# Side-chain swaps in an antibody Fv directed at ChaB

The target was the cation transport regulator ChaB: MEATWMPHSEHGEIHDRAELPESVYAFPRQRKEPLTDATHVKNALARFDQVEGVSDADRDLAFANIKKAAAHYGVELHENNWRELGR

The starting antibody Fv was: VH: EVQLVQSGAEVKKPGESLKISCKGSGYTFTEYYIGWVRQMPGKGLEWMGDILIYFDDQTYSEKFKVQVTISADKSISTAYLQWSSLKASDTAMYYCARMGYNPDSDAGWSFDYWGQGTLVTVSS VL: DIVMTQTPLSLSVTPGQPASISCRSSQSVYRSFAPGELHWYLQKPGQSPQLLIYKVSNRASGVPDRFSGSGSGTDFTLKISRVEAEDVGVYYCSQATYIPYTFGQGTKVEIK

Backbone model:
Amino acid sequence: MEATWMPHSEHGEIHDRAELPESVYAFPRQRKEPLTDATHVKNALARFDQVEGVSDADRDLAFANIKKAAAHYGVELHENNWRELGR
Amino acid sequence: EVQLVQSGAEVKKPGESLKISCKGSGYTFTEYYIGWVRQMPGKGLEWMGDILIYFDDQTYSEKFKVQVTISADKSISTAYLQWSSLKASDTAMYYCARMGYNPDSDAGWSFDYWGQGTLVTVSS
Amino acid sequence: DIVMTQTPLSLSVTPGQPASISCRSSQSVYRSFAPGELHWYLQKPGQSPQLLIYKVSNRASGVPDRFSGSGSGTDFTLKISRVEAEDVGVYYCSQATYIPYTFGQGTKVEIK
């Protein structure tokens, strides 16, 4: 799955989440799980299974976004796909 | 000083709706999660869910996700927990708590400050 | 869900004596991106819980150094080197590595 995430360190005055580009999020269409720094990448990983109303294709895209953001922010990630995040 | 101040005790009947509040001060409210924790009479603590305020991004415990709604109003630094239809089994103390967010030390996902609690009593 | 099991559930301690509380998780609370989100809280009689120890061994602000946490994997311990009257209450361990976040049953500490 080709990632849509792009680093967006140029958030000036942030008035609400509706003003952020969809490319900030792991789930861009749903605007769920922001990936704006290392802490948010970890949150998105920890909460991945909790996102409702998403298809497996949506999850494939979200995990690709998280992998790209994790590499950018230096977050260690050993899993190759989202199914490996389960317990 | 970080403070979380909750709305007052509630006495309700089954089937009624309720919205309780948690107002934060002494820190940048939008930068943190606010979590909700239930404590049934004489029992331990149960995480219900939380909200990342800036992003309006809720996560729910599976146990509670169809029973409550978590929301916030950033303009007045307030988070909410609400029921559309209360049951007698919802009788409990409800706490809000700030989840620790510390980008410098990676201090983790602890609840570092707690509200005083809101006692909700649901009886006929 | 990760079950957090505390032992003992109740502890009666002579003032000035040490106390030790065990917390065991049903599975490891370590992930590559979220290592050791194991925390301890104290709920004094009639009060809200307060953070005592975060991430296994770190004392929260204002917590006396007679409190210490340790452990790894699934086995964790809270120690109070010299119990004082103000330490009475219910101690909870909790994990925040996996959703849902879960708490132990609590350990009630009393002075005898």
């Amino acid at each position: 799955m080709e990632a849509t995430w792009m680093p967006h360190s140029e958030h000036g005055e942030i008035h609400d989440r509706a003003e952020l580009p969809e490319s900030v999020y792991a789930f861009p269409r749903q605007r769920k799980e922001p990936l704006t720094d290392a802490t948010h990448v970890k949150n998105a990983l920890a909460r991945f299974d909790q996102v409702e109303g998403v298809s497996d294709a949506d999850r494939d895209l979200a995990f690709a976004n998280i992998k790209k953001a994790a590499a950018h922010y230096g977050v260690e990630l050993h899993e190759n796909n989202w199914r490996e995040l389960g317990r | 000083e970080v403070q979380l101040v909750q709305s007052g005790a509630e006495v309700k009947k089954p089937g009624e709706s309720l919205k309780i509040s948690c107002k934060g001060s002494g820190y940048t409210f939008t930068e943190y999660y606010i979590g909700w924790v239930r404590q049934m009479p004489g029992k331990g603590l149960e995480w219900m869910g939380d909200i990342l305020i800036y992003f309006d991004d809720q996560t729910y415990s599976e146990k509670f996700k169809v029973q409550v709604t978590i929301s916030a109003d950033k303009s007045i630094s307030t988070a909410y927990l609400q029921w559309s239809s209360l049951k007698a089994s919802d009788t409990a103390m409800y706490y809000c708590a700030r989840m620790g967010y510390n980008p410098d030390s990676d201090a983790g996902w602890s609840f570092d400050y707690w509200g005083q609690g809101t006692l909700v009593t649901v009886s006929s | 869900d990760i079950v957090m099991t505390q032992t003992p559930l109740s502890l009666s301690v002579t003032p000035g004596q040490p106390a030790s509380i065990s917390c065991r998780s049903s599975q490891s609370v370590y992930r590559s991106f979220a290592p050791g989100e194991l925390h301890w809280y104290l709920q004094k009689p009639g009060q809200s819980p307060q953070l005592l120890i975060y991430k296994v061994s770190n004392r929260a602000s204002g917590v006396p150094d007679r409190f210490s946490g340790s452990g790894s994997g699934t086995d964790f311990t809270l120690k109070i080197s010299r119990v004082e009257a103000e330490d009475v209450g219910v101690y909870y361990c909790s994990q925040a590595t996996y959703i849902p976040y879960t708490f132990g049953q609590g350990t009630k500490v009393e002075i005898k």

Each chain is numbered sequentially. Binder residues are marked HC (heavy chain) or LC (light chain), and unmarked residues belong to ChaB.

The site centred on a helical stretch from Thr39 to Gln50 and its neighbouring loops. Arg47 formed a salt bridge with HC Asp50 and hydrogen bonds with HC Thr59 and LC Tyr101. HC Phe55 lay against Leu20, Pro34, Thr36 and His40, while LC Phe33 covered Leu45, Ala46 and Leu85.

All structures and effects on binding were computed rather than measured. Each variant was built from, and compared with, the best design so far, called the template.

## 1. HC Tyr101→Lys and LC Tyr101→Asp

Benchmarked against the starting template, this variant ranked far lower for predicted binding. HC Tyr101 had rested on Thr39, and LC Tyr101 had hydrogen-bonded to Arg47. No reliable pose emerged with charges replacing both CDR3 rings, so the loss could not be traced to a contact or to either swap.

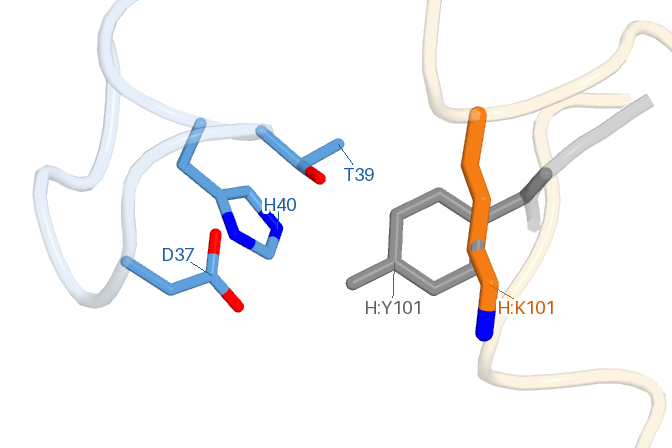
HC Tyr101→Lys beside Asp37, Thr39 and His40, with the old side chain gray, the new one orange and target residues blue. These views use one predicted model apiece and draw its polar contacts as dashes; the discussion ignores those that don't recur across predictions.

## 2. HC Leu52→Asp and HC Asp57→Glu

Computationally, the binder carrying these CDR-H2 swaps bound more favourably and became the template. HC Leu52 had only grazed Pro34 and His40, whereas aspartate hydrogen-bonded to His40. HC Glu57 kept the hydrogen bond to the Glu33 backbone but lost the salt bridge to Lys32, and HC Phe55 gained contact with Arg17. A polar partner for histidine plausibly helped, although neither swap was tested alone.

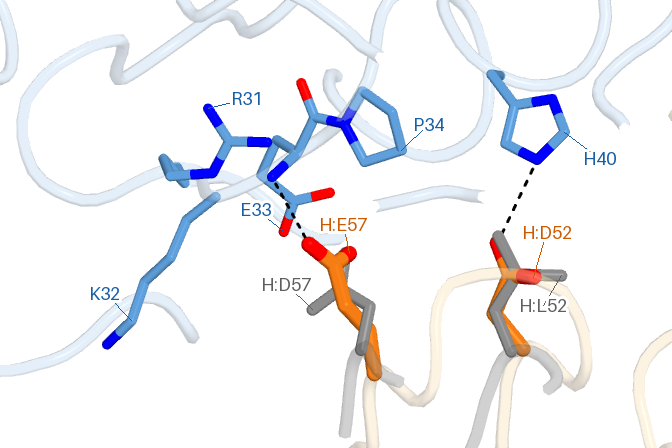
HC Leu52→Asp and HC Asp57→Glu with Lys32, Glu33, Pro34 and His40.

## 3. HC Thr59→Leu and LC Ser32→Asn

Introduced together, these swaps were a large setback for predicted binding. Leucine at HC 59 touched Arg47 and Gln50 but lacked the hydroxyl through which threonine had bonded to Arg47. LC Asn32 lay against His78, as serine had. The lost hydrogen bond offered the clearer explanation, but the LC swap could also have contributed.

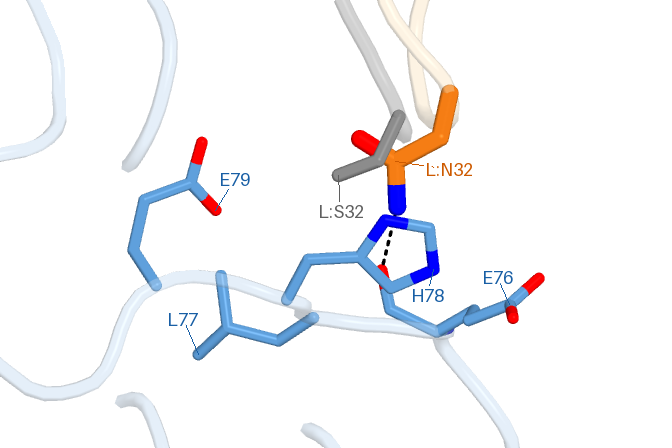
LC Ser32→Asn beside target residues Glu76 to Glu79.

## 4. HC Trp109→Gly

Against the template, this variant ranked higher for predicted binding and was carried forward. The CDR-H3 tryptophan had contacted Lys42, Asn43 and Ala46 and hydrogen-bonded to Asn43, while glycine made no lasting contact. Elsewhere, HC Phe55 reached Tyr25 and LC Tyr98 reached Arg87. Removing the bulky indole may have let other loops settle more closely, outweighing the contacts surrendered.

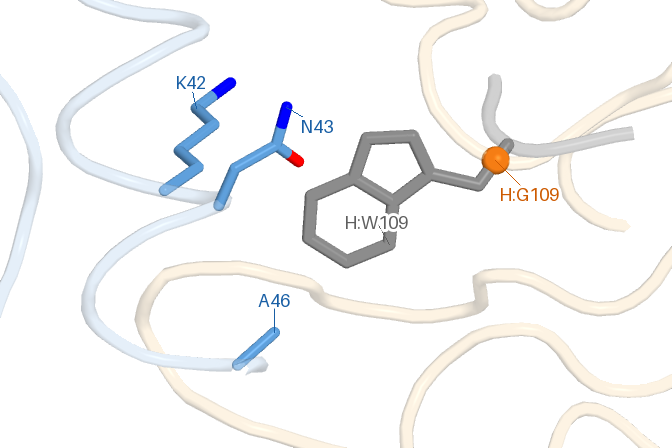
HC Trp109→Gly with Lys42, Asn43 and Ala46.

## 5. HC Phe55→Gln and HC Met99→Ala

In the model, the binder with these swaps bound less favourably than the template. HC Phe55 had nestled among Arg17, Leu20, Tyr25, Pro34 and His40. Glutamine kept only Pro34 and added hydrogen bonds to Glu33, while alanine at HC 99 lost methionine's marginal contact with Arg47. The pose shifted, and HC Asp52 and HC Glu57 lost their hydrogen bonds. New polar contacts apparently could not replace aromatic packing, though the two swaps were not separated.

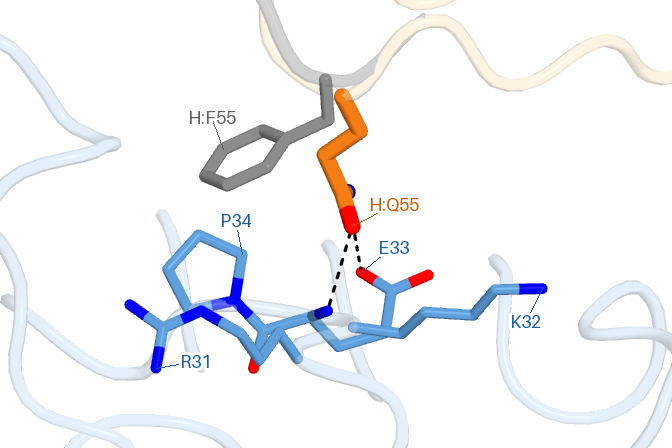
HC Phe55→Gln near Glu33 and Pro34, with the old binder superposed on the new pose.

## 6. HC Asp52→Gly and LC Phe33→Thr

This pair was a severe setback for computed binding. It removed both the carboxylate bonded to His40 and the CDR-L1 ring covering Leu45, Ala46, Leu77 and Leu85. Threonine offers much less nonpolar surface for such a patch, but without a dependable pose the cause remained unresolved.

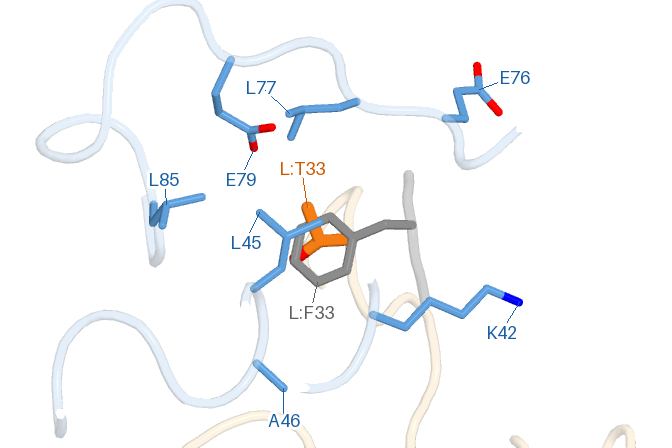
LC Phe33→Thr with Leu45, Ala46, Leu77 and Leu85.

## 7. LC Ile99→Ser

Compared with the template, this variant ranked far lower for predicted binding. The CDR-L3 isoleucine had leaned on Arg47 and Gln50, with its backbone bonded to Arg87. Serine still touched Arg47 and hydrogen-bonded to Gln50, but the Arg87 bond disappeared, as did the contacts of HC Phe55 with Tyr25 and LC Tyr98 with Arg87. Isoleucine's branched shape probably helped seat the wider interface.

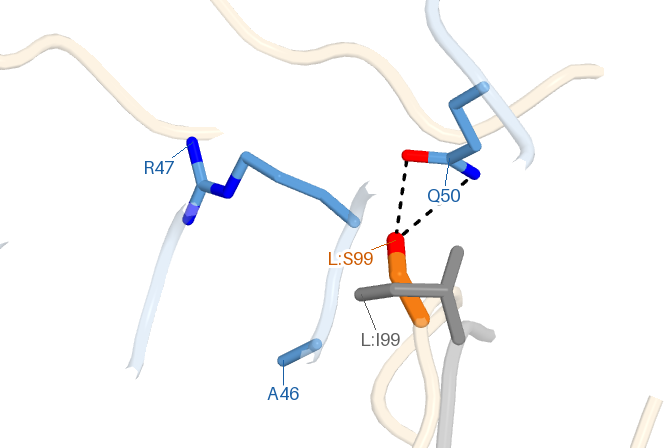
LC Ile99→Ser beside Ala46, Arg47 and Gln50.

## 8. HC Tyr54→Phe and LC Tyr98→Phe

Computationally, the binder lacking both hydroxyls bound comparably to the template, which was retained. HC Phe54 extended its contacts from Arg17 to His15 and Asp16, and HC Asp56 gained a salt bridge with Arg17. LC Phe98 stayed against Arg87. The added contacts brought no net predicted benefit.

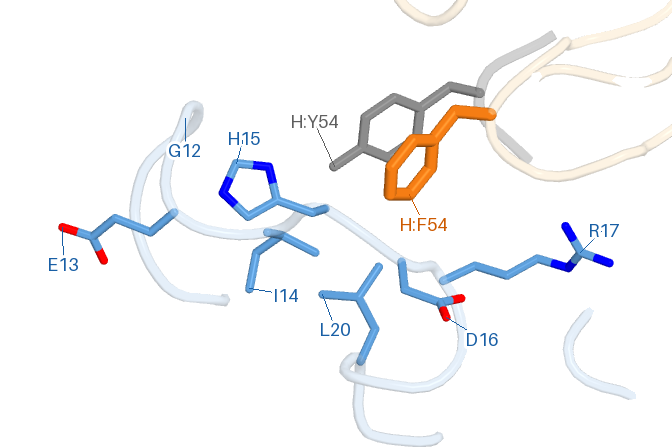
HC Tyr54→Phe with His15, Asp16 and Arg17.

## 9. HC Tyr33→Asn and LC Gln27→Arg

In this binder, the two CDR1 swaps were a setback for predicted binding. HC Tyr33 had hydrogen-bonded to Asn43 and pressed against Arg47, whereas the shorter asparagine scarcely reached Arg47. At LC 27, glutamine's contact with Arg87 dwindled to a glancing one. Lost reach or repulsion between arginines could each have contributed.

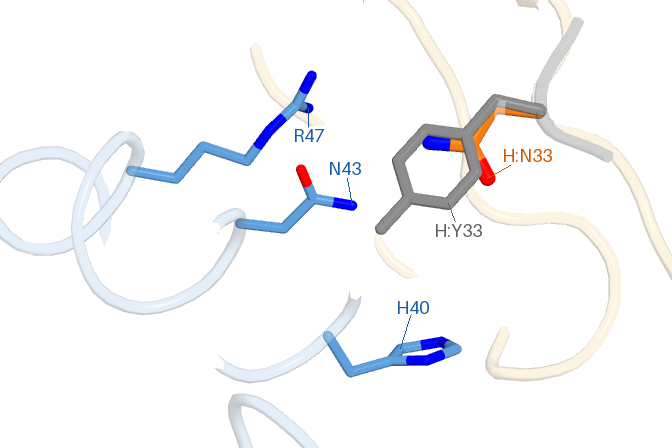
HC Tyr33→Asn with His40, Asn43 and Arg47.

## 10. HC Tyr101→Asn

Benchmarked against the template, this variant ranked about equally for predicted binding and was not adopted. The tyrosine had touched Asp37 and Thr39 and hydrogen-bonded to Asp37. Asparagine kept only the Thr39 contact, suggesting that the ring and its bond contributed little.

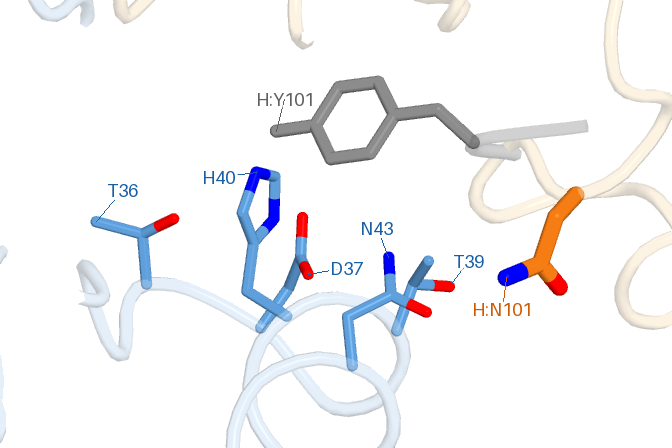
HC Tyr101→Asn near Asp37 and Thr39.

## 11. HC Tyr54→Phe

Modelled with this swap alone, the binder bound more favourably and became the template. Where tyrosine had contacted Arg17, phenylalanine lay against Ile14, His15 and Arg17, and the salt bridge from HC Asp56 to Arg17 appeared again. Losing the hydroxyl probably let the ring fit this surface better. The comparison with variant 8 suggested that LC Tyr98→Phe had cancelled the benefit there.

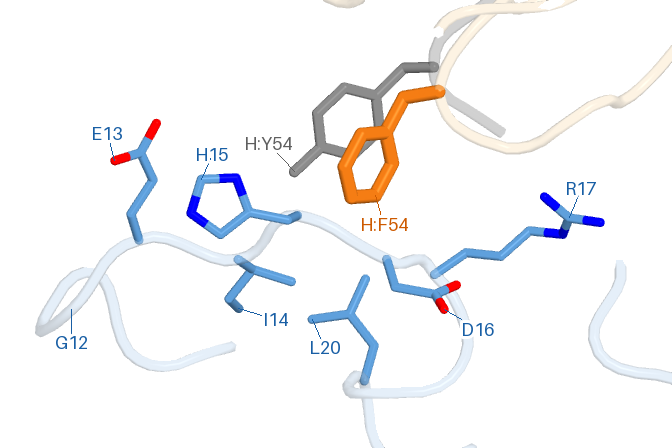
HC Tyr54→Phe with Ile14, His15 and Arg17.

## 12. HC Phe55→Leu

Introduced into the template, this swap was a large setback for predicted binding. Of the ring's packing partners, leucine retained only Pro34, although its backbone bonded to Arg17. HC Asp52 lost its bond to His40, and HC Phe54 and HC Asp56 lost interactions with Arg17. Hydrophobicity alone seemed insufficient, and the broad ring may have organised the surrounding CDR-H2 contacts.

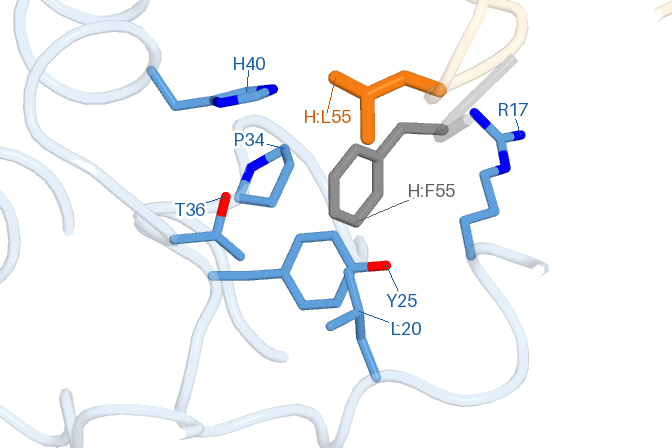
HC Phe55→Leu among Arg17, Leu20, Tyr25, Pro34 and His40.

## 13. LC Phe33→Leu

Relative to the template, this variant ranked far lower for computed binding. Phenylalanine had spanned Leu45, Ala46, Leu77 and Leu85, while leucine reached only Lys42 and Leu45. LC Arg31 also lost its hydrogen bond to the Leu85 backbone. The smaller aliphatic side chain apparently could not cover this nonpolar patch.

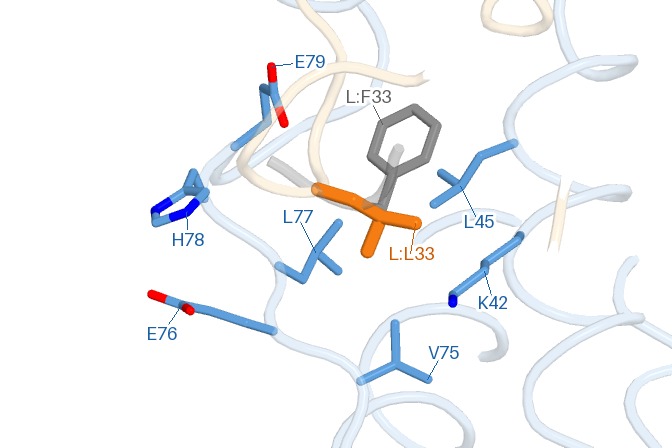
LC Phe33→Leu with Lys42, Leu45 and Leu77.

## 14. HC Tyr101→Thr

Computationally, this variant bound much like the template, which remained in place. Here the tyrosine had only brushed Asp37 and Thr39, and threonine made no persistent contact. Together with variant 10, this pointed to a peripheral position tolerant of small, uncharged polar residues.

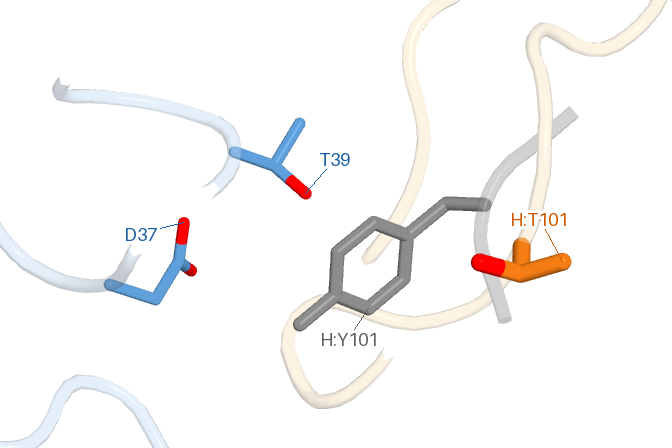
HC Tyr101→Thr beside Asp37 and Thr39.

## 15. LC Tyr98→Trp

This swap was a neutral change for predicted binding and was not kept. Tryptophan preserved the contact with Arg87 and added Gly86, but extra coverage of the target's C-terminus seemed to offer little.

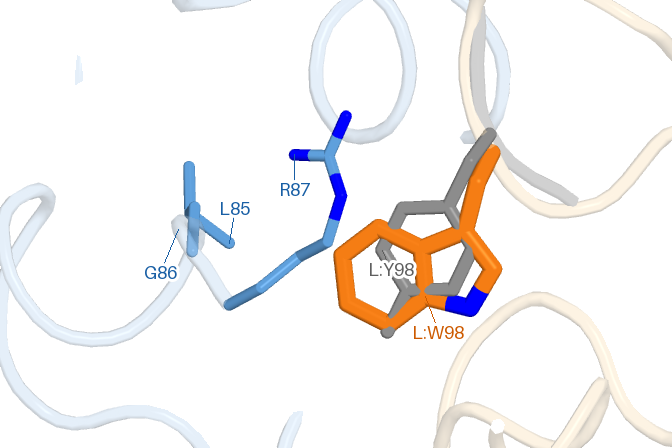
LC Tyr98→Trp with Leu85, Gly86 and Arg87.

## 16. LC Ile99→Phe

Benchmarked against the template, this variant ranked lower for predicted binding. Phenylalanine still met Arg47 and Gln50, but the backbone bond to Arg87 was lost, along with the salt bridge from HC Asp106 to Lys42. As with serine at this position, HC Glu62 approached the like-charged Glu52. Both a smaller and a larger residue thus appeared to disturb the seating.

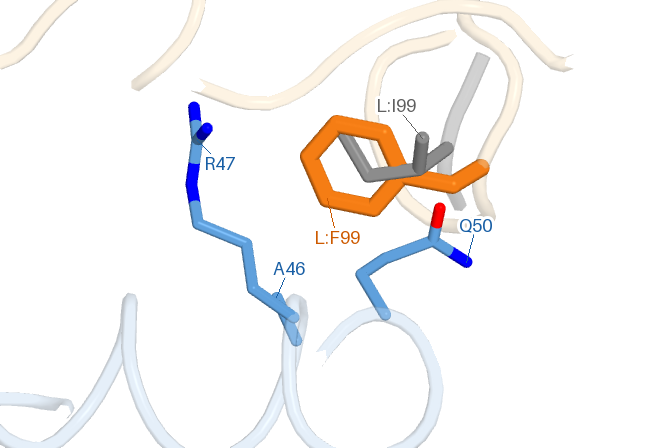
LC Ile99→Phe beside Ala46, Arg47 and Gln50.

## The final design and the preferences of ChaB

The best design was variant 11, which carried HC Leu52→Asp, HC Tyr54→Phe, HC Asp57→Glu and HC Trp109→Gly and ranked far above the start for predicted binding.

Its sequence was: VH: EVQLVQSGAEVKKPGESLKISCKGSGYTFTEYYIGWVRQMPGKGLEWMGDIDIFFDEQTYSEKFKVQVTISADKSISTAYLQWSSLKASDTAMYYCARMGYNPDSDAGGSFDYWGQGTLVTVSS VL: DIVMTQTPLSLSVTPGQPASISCRSSQSVYRSFAPGELHWYLQKPGQSPQLLIYKVSNRASGVPDRFSGSGSGTDFTLKISRVEAEDVGVYYCSQATYIPYTFGQGTKVEIK

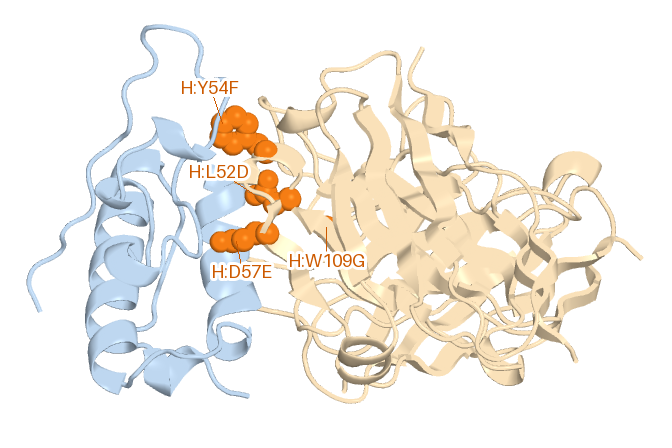
The final complex, with ChaB pale blue, the binder pale orange and side chains that differ from the start as orange spheres.

The predictions favoured two phenylalanine anchors: HC Phe55 against Leu20, Tyr25 and Pro34, and LC Phe33 against Leu45, Ala46, Leu77 and Leu85. Around Arg47, they favoured a branched aliphatic residue at LC 99, set within a retained polar network of HC Tyr33, HC Asp50, HC Thr59 and LC Tyr101, whose members were not tested individually. They also favoured phenylalanine over tyrosine at HC 54, glycine over tryptophan at HC 109, and the pairing of HC Asp52, bonded to His40, with HC Glu57.

HC 101 tolerated asparagine or threonine, and LC 98 tolerated tryptophan. The changes to avoid, by these predictions, were shrinking either anchor (even to leucine), placing serine or phenylalanine at LC 99, and combinations that replaced the hydrogen-bonding partners of Asn43 or Arg47.